# Nanobody mutations at the surface of a bacterial phosphodiester glycosidase domain

One phenylalanine in a target loop was touched by all three complementarity-determining regions (CDRs) of the starting nanobody. The target was a bacterial phosphodiester glycosidase domain-containing protein, possibly represented by a single domain. All structures and effects on binding described here were computed, not measured.

Target sequence: MNSTKVIVDTASESDCGNDCPVLTLADYVSRNGAWAGINGSYFCPASYPSCAGKTNSFDTLVMNKNKRYFNSDNNVYSTVPAAIFSAGSARFVGQSLEWGRDTGPDSVIANYPLLVAGGNINFTEAPNEPKFGGKAARTFIAAKGNMVYIGIVQGASMGESAKVLKALGMDGALNLDQGGSTALWHGGYKAGPGRNIPNAILFVNR

Starting nanobody: EVQLVESGGGVVQPGGSLRLSCVASRIFNHHGVFAWYRQTPGNQRDWLATIEGDGSTEYADSVKGRFTVSRDNAKNTVYLQMNSLRPEDTALYYCRDVFLQYWGQGTLVTVSS

Structure prediction before any mutation:
Amino acid sequence: MNSTKVIVDTASESDCGNDCPVLTLADYVSRNGAWAGINGSYFCPASYPSCAGKTNSFDTLVMNKNKRYFNSDNNVYSTVPAAIFSAGSARFVGQSLEWGRDTGPDSVIANYPLLVAGGNINFTEAPNEPKFGGKAARTFIAAKGNMVYIGIVQGASMGESAKVLKALGMDGALNLDQGGSTALWHGGYKAGPGRNIPNAILFVNR
Amino acid sequence: EVQLVESGGGVVQPGGSLRLSCVASRIFNHHGVFAWYRQTPGNQRDWLATIEGDGSTEYADSVKGRFTVSRDNAKNTVYLQMNSLRPEDTALYYCRDVFLQYWGQGTLVTVSS
């Protein structure tokens, strides 16, 4: 059993602004020889009319396993949170613009909200706000010490997901895409397969 | 940078209407969740309405049937249509990006004779 590497893979090989390729999570797992994986960041799906001209494109910062950047003119200066992977560890920043390109990370993925930061709950519902969207499957990428975790908080509001991950002792936790994009793989689909997705987070052996 | 800017506040007579707008500086329109709040001096902000990326809405009982939240994702804009306004609706009205936890600066609505 060797050390684990966490990578971001993209169906696009280079930057893409519209009509971008997508794959199943199973395809991402297979083509990388991964032992686990989860769907990636929010994107602009073909089913929304407002996504015409930018279908399956990259709304948030991504640098994939091959050091390729997507929509970087807009995304590297973004205030959207990000997870940054180096070997088998992850760190989280509150804004993509803080991600530290010169630190030599293996890959980066941004999404929102940042649920746990510095070991503390970072997302709460505002006072008197109902738990919007009701309860849903909430996918995440998280870290505790040198360990990285992927999973789903089932039947949770966004604020409840943050509380669960804090209670599990996570140092950082980032929400991932959900709904029809939800997919989790460990020896087979644990959730999904869902719609085809433009990026995924994968656990591979070195 | 994400910023939220409210507009459309003003003075209106009881029974009147106003439409508030909230413009976001960056697009997270298909998964963004936005809410409207209001605040009177000395009180906490009160939730009024929420709209999700798919257009689903929820309303506080105090405004159901009078207020309508809507969104135009192409313009990065969320609206609050306020009808049948009452003096107790006088407040500073805020837009909030729920997932990114940003508040706007607020726009004042005054309902008076």

Numbering runs sequentially along each chain and follows no antibody scheme. Each step mutated the nanobody and was compared with the parent sequence, the best design up to that point.

## CDR3 and the aromatic patch

Step 1 combined Asp54 to Ala, Val98 to Ile, Phe99 to Tyr and Tyr102 to Arg. Phe99 had occupied a hydrophobic patch of target Tyr112, Pro113, Phe123, Phe132 and Met158. Val98 had met target Glu129, Asp54 had grazed target Tyr48, and Tyr102 had no stable partner. The set was predicted to be tolerated, without gain, and the parent sequence stayed. Tyr99 lost Phe123, Ile98 reached Phe132 and Arg102 hydrogen-bonded to target Thr79, so gains and losses may have cancelled.

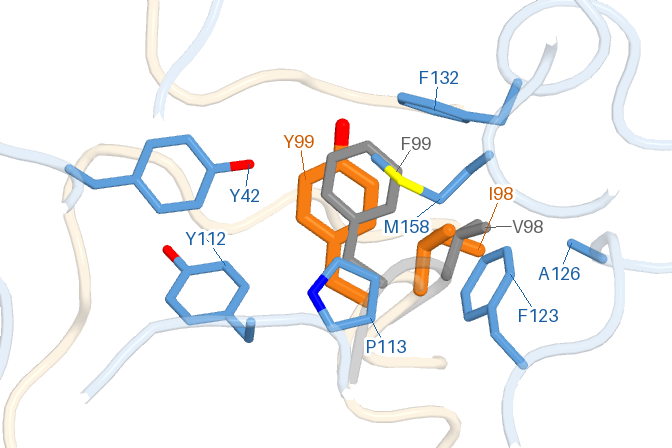
Phe99 to Tyr and Val98 to Ile near target Tyr112, Phe123 and Phe132, with old side chains gray, new ones orange and target residues blue. The close-ups each come from a single predicted structure, whose polar contacts are dashed; the description keeps to bonds found in a majority of the models.

In step 2, Leu100 to Asn replaced a residue in light contact with target Pro81 and Tyr112. It was predicted to impair binding and was dropped. The variant could not be placed reliably, but a polar amide may suit these largely nonpolar neighbours poorly.

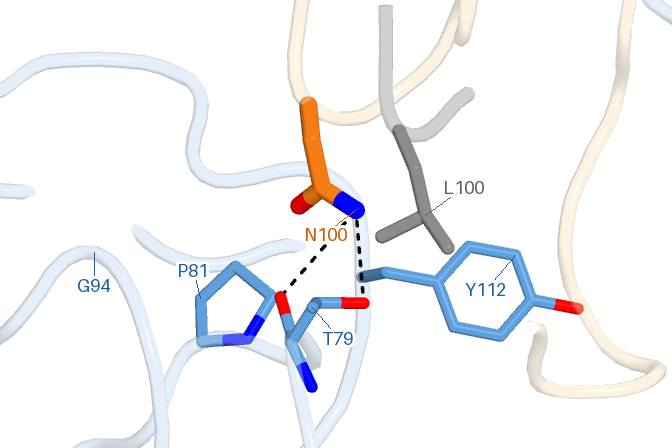
Leu100 to Asn beside target Thr79, Pro81 and Tyr112.

## CDR1 and neighbouring CDR2

Step 3 introduced Asn29 to Leu, Val33 to Ile, Phe34 to Tyr and Tyr102 to Arg. Of the old residues, only Val33 had a lasting contact, with target Phe132. The combination was predicted to improve binding and became the parent sequence. Leu29 packed against target Tyr112 and Ile33 retained Phe132, while Tyr34 and Arg102 found no steady partner. Nanobody His31 also gained target Tyr48 and a backbone hydrogen bond to Tyr112. Added hydrophobic contact was a plausible cause, although no mutation could be credited alone.

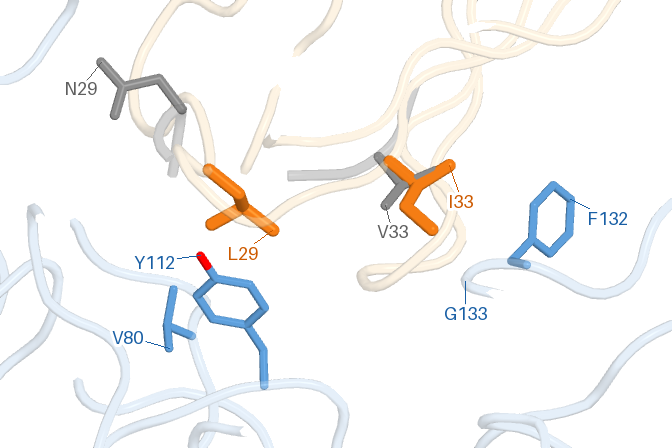
Asn29 to Leu and Val33 to Ile near target Val80, Tyr112 and Phe132, with the old binder laid onto the new pose.

Gly53, which lightly touched target Tyr48, was changed to Leu in step 4. Predicted binding diminished sharply, and the mutation was discarded. No dependable pose emerged. Leucine may have lacked room, or the loop may have needed a backbone shape that favors glycine.

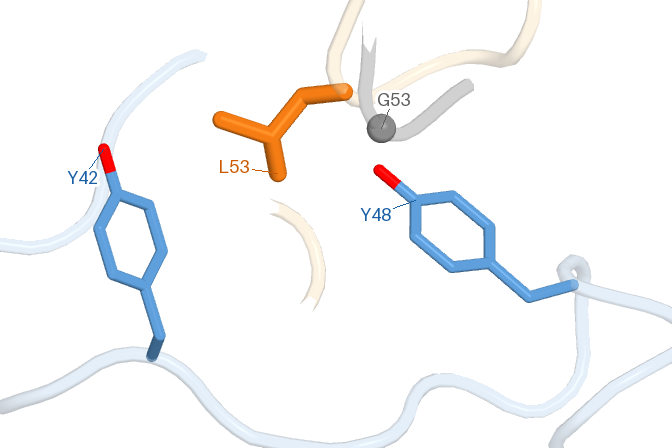
Gly53 to Leu near target Tyr42 and Tyr48, with the variant laid onto the earlier design's pose.

Step 5, Phe28 to Leu, altered a residue with no steady target contact. It was predicted to boost binding greatly and was carried forward. Leu28 also stayed clear of the target, but its neighbours shifted. Leu29 gained target Val80, His30 gained packing on target Cys44 and a hydrogen bond to Ser50, and both His30 and His31 lost hydrogen bonds to target Asp59. The smaller side chain probably acted indirectly, by reseating CDR1.

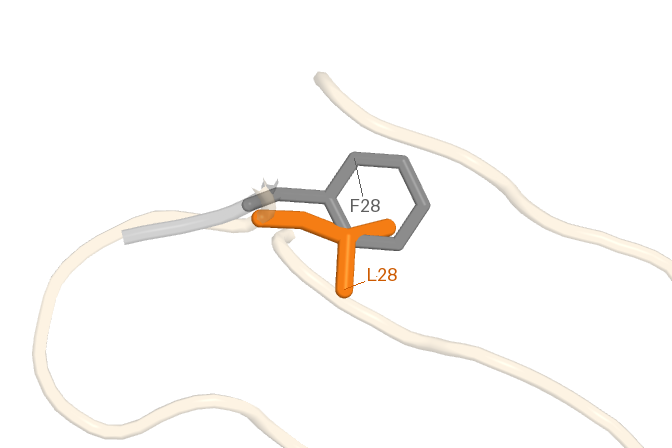
Phe28 to Leu, with no target residue close enough to be drawn.

In step 6, His31 to Asn replaced a ring that lay against target Tyr42, Pro45, Tyr48 and Tyr112 and hydrogen-bonded to the Phe43 backbone. The exchange was predicted to be neutral, so His31 remained. Asn31 lost Pro45 and Tyr48 but kept the Phe43 bond and added bonds to target Asp59, apparently trading packing for polar contact.

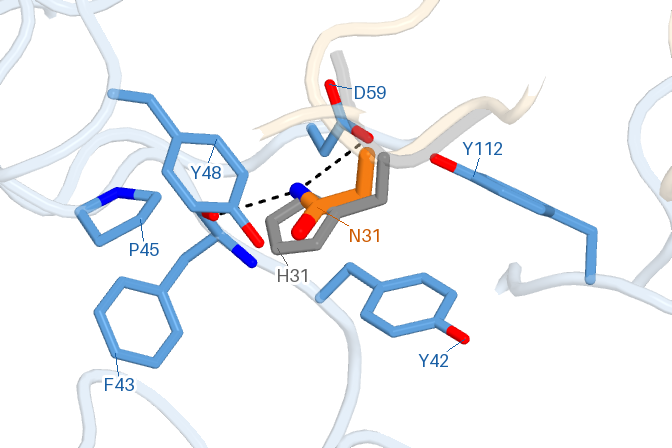
His31 to Asn among target Tyr42, Phe43, Pro45, Tyr48, Asp59 and Tyr112.

Step 7 tested Leu29 to Phe, where leucine rested on target Val80 and Tyr112. This was predicted to be highly damaging and was not kept. Phe29 held no stable contact, His31 lost its backbone bond to Tyr112, and Ile33 lost target Phe132. The rigid ring probably could not fit the leucine's space and disturbed the loop.

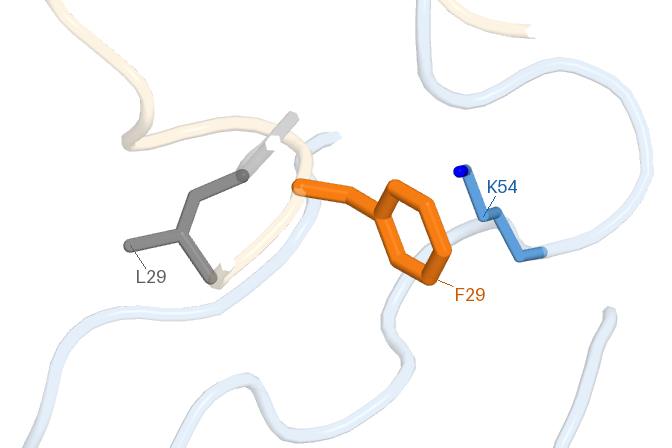
Leu29 to Phe with target Lys54, the old binder laid onto the new pose.

## CDR1 and CDR3 around target Tyr112

Step 8 combined Arg26 to Trp, Ile27 to Thr, Leu29 to Lys and Phe99 to Ile. Arg26 and Ile27 had brushed target Val76 and Asn74, respectively, while Leu29 and Phe99 both packed on target Tyr112. The set was predicted to impair binding severely and was rejected. The pose shifted, and although Trp26 reached target Thr79, Lys29 left Val80 and Tyr112, and Ile99 touched only Tyr112 and Phe132. Lost hydrophobic packing was a likely cause, though the mutations' shares were unresolved.

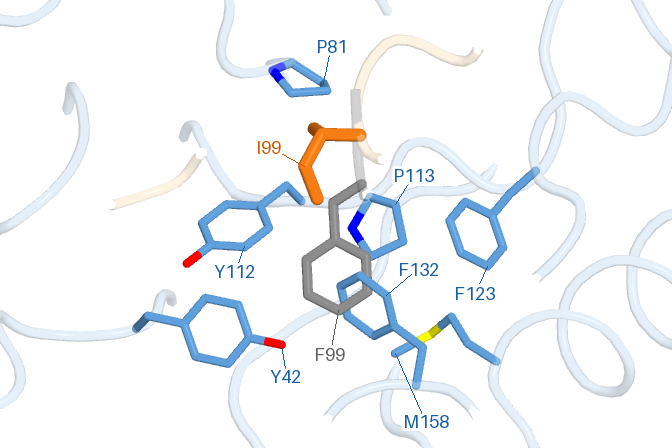
Phe99 to Ile near target Tyr112, Pro113, Phe123, Phe132 and Met158.

Step 9 made His31 to Trp, Gly32 to Ser, Gly53 to Ser and Phe99 to Asp. His31 and Phe99 had sat in their aromatic surroundings, the Gly32 backbone had bonded to target Tyr112, and Gly53 had skimmed target Tyr48. A large loss of binding was predicted, leaving the parent sequence in place. Trp31 kept the histidine's packing, but Ser32 lost the backbone bond and Asp99 retained only Tyr112. A carboxylate in the hydrophobic patch was probably costly, although it was not tested alone.

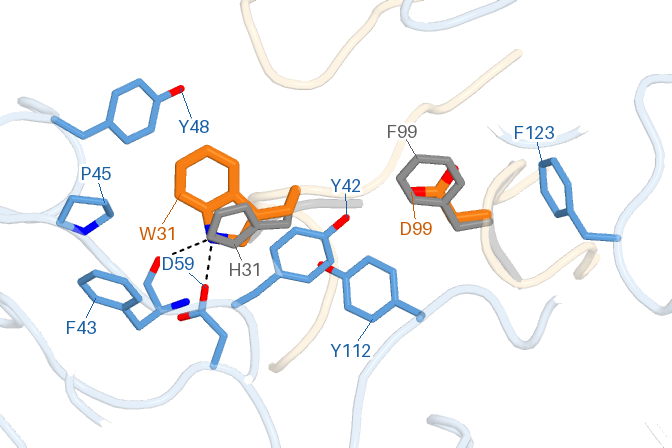
His31 to Trp and Phe99 to Asp near target Tyr42, Tyr48, Tyr112 and Phe123.

Leu100 to Pro, in step 10, changed a residue that loosely touched target Thr79, Pro81 and Tyr112. It was predicted to be very damaging and was set aside. The pose was uncertain, but proline may have distorted CDR3. Like asparagine earlier, it also removed leucine's hydrophobic reach.

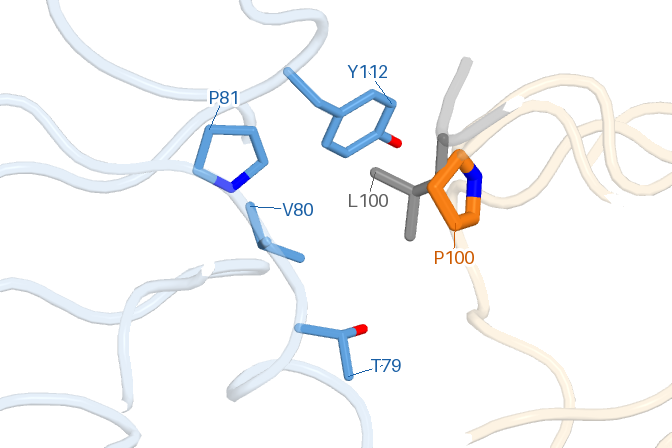
Leu100 to Pro beside target Thr79, Val80, Pro81 and Tyr112.

Step 11 was Phe99 to Trp, at a residue then contacting target Tyr112, Pro113, Phe123 and Met158. The mutation was predicted to be advantageous and entered the parent sequence. Trp99 kept those partners and recovered target Phe132, which Phe99 had lost in step 3, while Ile27 gained target Tyr77. The larger indole appeared to span the patch more fully.

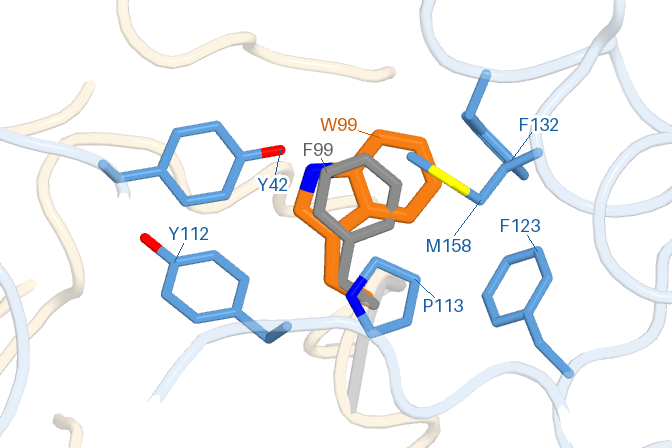
Phe99 to Trp among target Tyr112, Pro113, Phe123, Phe132 and Met158.

Step 12 brought together Arg26 to Ile, Gly32 to His, Glu58 to Gln and Leu100 to Gly. Arg26 had lain on target Val76, Glu58 on Pro130 and Leu100 on Tyr112, which Gly32 also grazed. Predicted binding diminished markedly, and none of the mutations was retained. Ile26 kept Val76 and His32 packed on Tyr112, but Gln58 loosened, Gly100 lost contact, and His30 left target Ser50 and Cys51. Either loop could have been responsible.

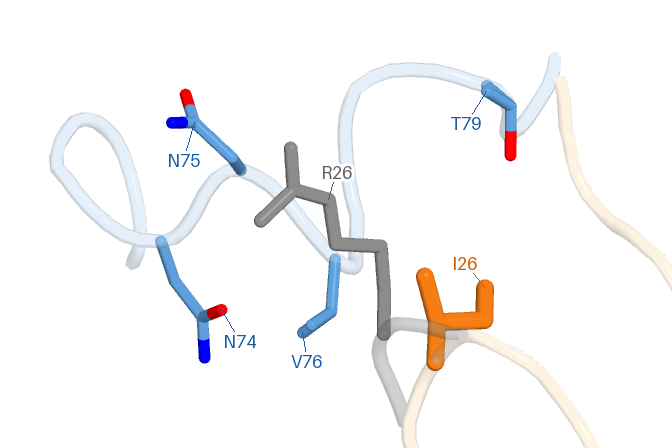
Arg26 to Ile near target Asn74, Asn75, Val76 and Thr79.

In step 13, His31 to Thr again replaced the ring that packed among the target tyrosines and bonded to the Phe43 backbone. It was predicted to impair binding, and histidine stayed. Thr31 packed only on Tyr42 and hydrogen-bonded to Tyr112. The short, branched side chain lost the Phe43 bond that asparagine had preserved, which may explain their different outcomes.

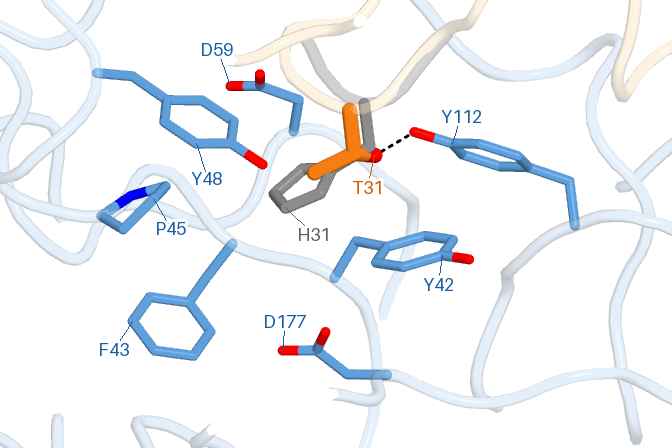
His31 to Thr among target Tyr42, Phe43, Tyr48, Asp59 and Tyr112.

## The rim and the Tyr48 loop

Step 14, Arg102 to Ala, removed a side chain from a residue hydrogen-bonded to the target Thr79 backbone. It was predicted to be tolerated but, offering no gain, was not adopted. Ala102 made no lasting contact, suggesting that this peripheral bond contributed little.

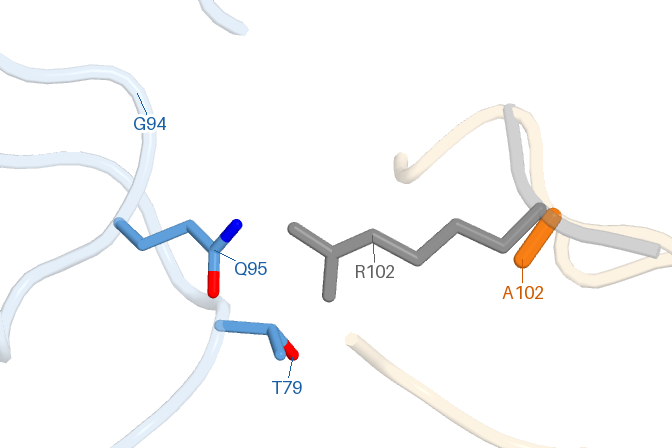
Arg102 to Ala near target Thr79, Gly94 and Gln95.

Step 15 comprised Arg26 to Gly, Thr50 to His, Glu52 to Arg and Leu100 to Val. The old residues had touched target Val76, Phe132, Gly133 (lightly) and Tyr112, respectively. Together the mutations were predicted to diminish binding and were dropped. His50 added target Pro130, but Gly26 scarcely reached Val76, Val100 lost Tyr112, and Ile27 lost target Tyr77. The shortened side chains may have cost more packing than His50 supplied.

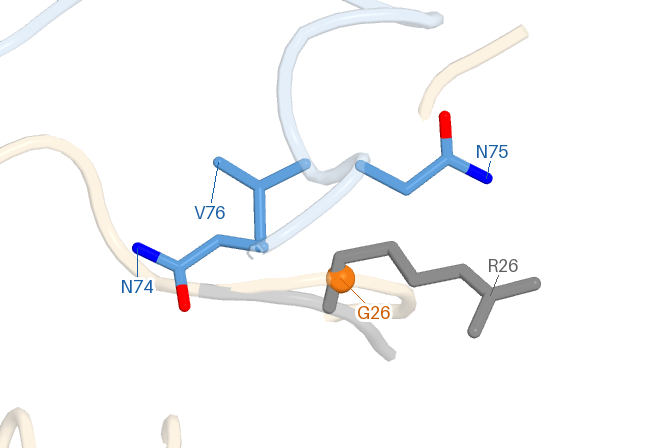
Arg26 to Gly near target Asn74, Asn75 and Val76.

Asp54, now resting against target Tyr48, was changed to Tyr in step 16. Binding was predicted to be essentially unchanged, and the parent sequence stood. Tyr54 met the same residue and gained no other, suggesting little preference for a ring here.

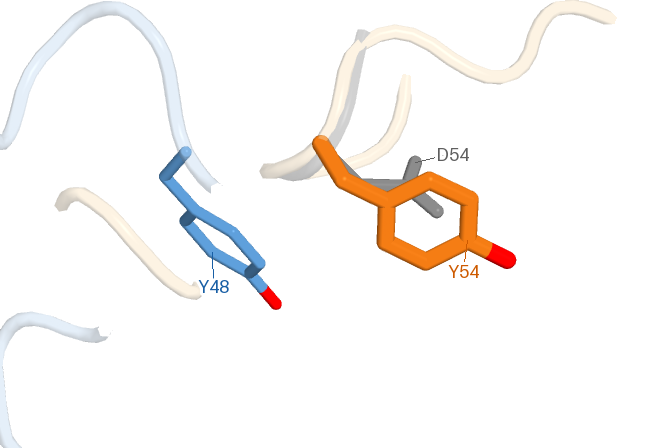
Asp54 to Tyr beside target Tyr48.

Step 17 repeated His31 to Asn with Trp99 present, the histidine's contacts being as before. Again the mutation was predicted to be tolerated and was not carried forward. Asn31 kept the target Phe43 bond and formed others to Tyr48 and Asp59, which probably offset its reduced packing.

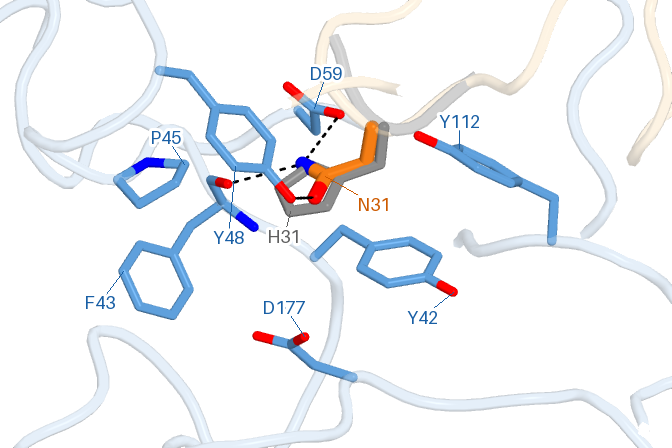
His31 to Asn near target Tyr42, Phe43, Tyr48, Asp59 and Tyr112.

## The whole interface

The best design came from step 11 and carried Phe28 to Leu, Asn29 to Leu, Val33 to Ile, Phe34 to Tyr, Phe99 to Trp and Tyr102 to Arg. It was predicted to bind far better than the starting nanobody, with a confidently modelled interface.

Final nanobody: EVQLVESGGGVVQPGGSLRLSCVASRILLHHGIYAWYRQTPGNQRDWLATIEGDGSTEYADSVKGRFTVSRDNAKNTVYLQMNSLRPEDTALYYCRDVWLQRWGQGTLVTVSS

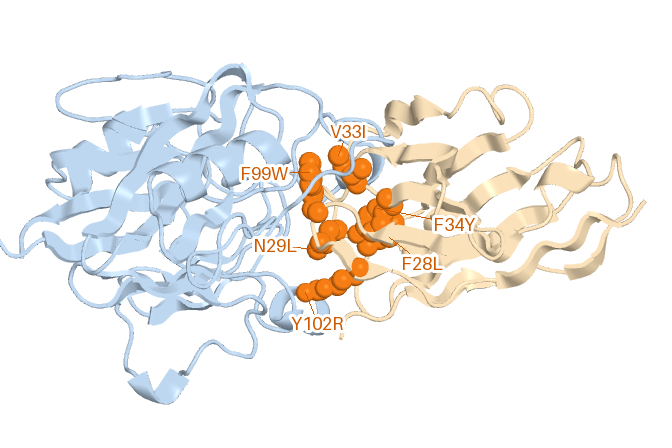
The final complex, with the target pale blue, the binder pale orange and side chains that differ from the start as orange spheres.

Against this target, the predictions favored a large aromatic residue at nanobody position 99, with tryptophan covering target Tyr112, Pro113, Phe123, Phe132 and Met158. They favored leucine at 29 and 100, both against Tyr112, and leucine over phenylalanine at the noncontacting position 28. Position 31 suited histidine or asparagine, each able to bond to the target Phe43 backbone. His30 against target Cys44, Ser50 and Cys51, Ile33 on Phe132, and a salt bridge from Arg96 to target Glu129 supported the modelled interface but were not tested individually. Positions 54 and 102 appeared permissive.

The predictions disfavored phenylalanine at 29, threonine at 31, leucine in place of Gly53, and asparagine or proline at 100. Lysine at 29 and isoleucine or aspartate at 99 also looked unfavorable, although they were seen only alongside other mutations.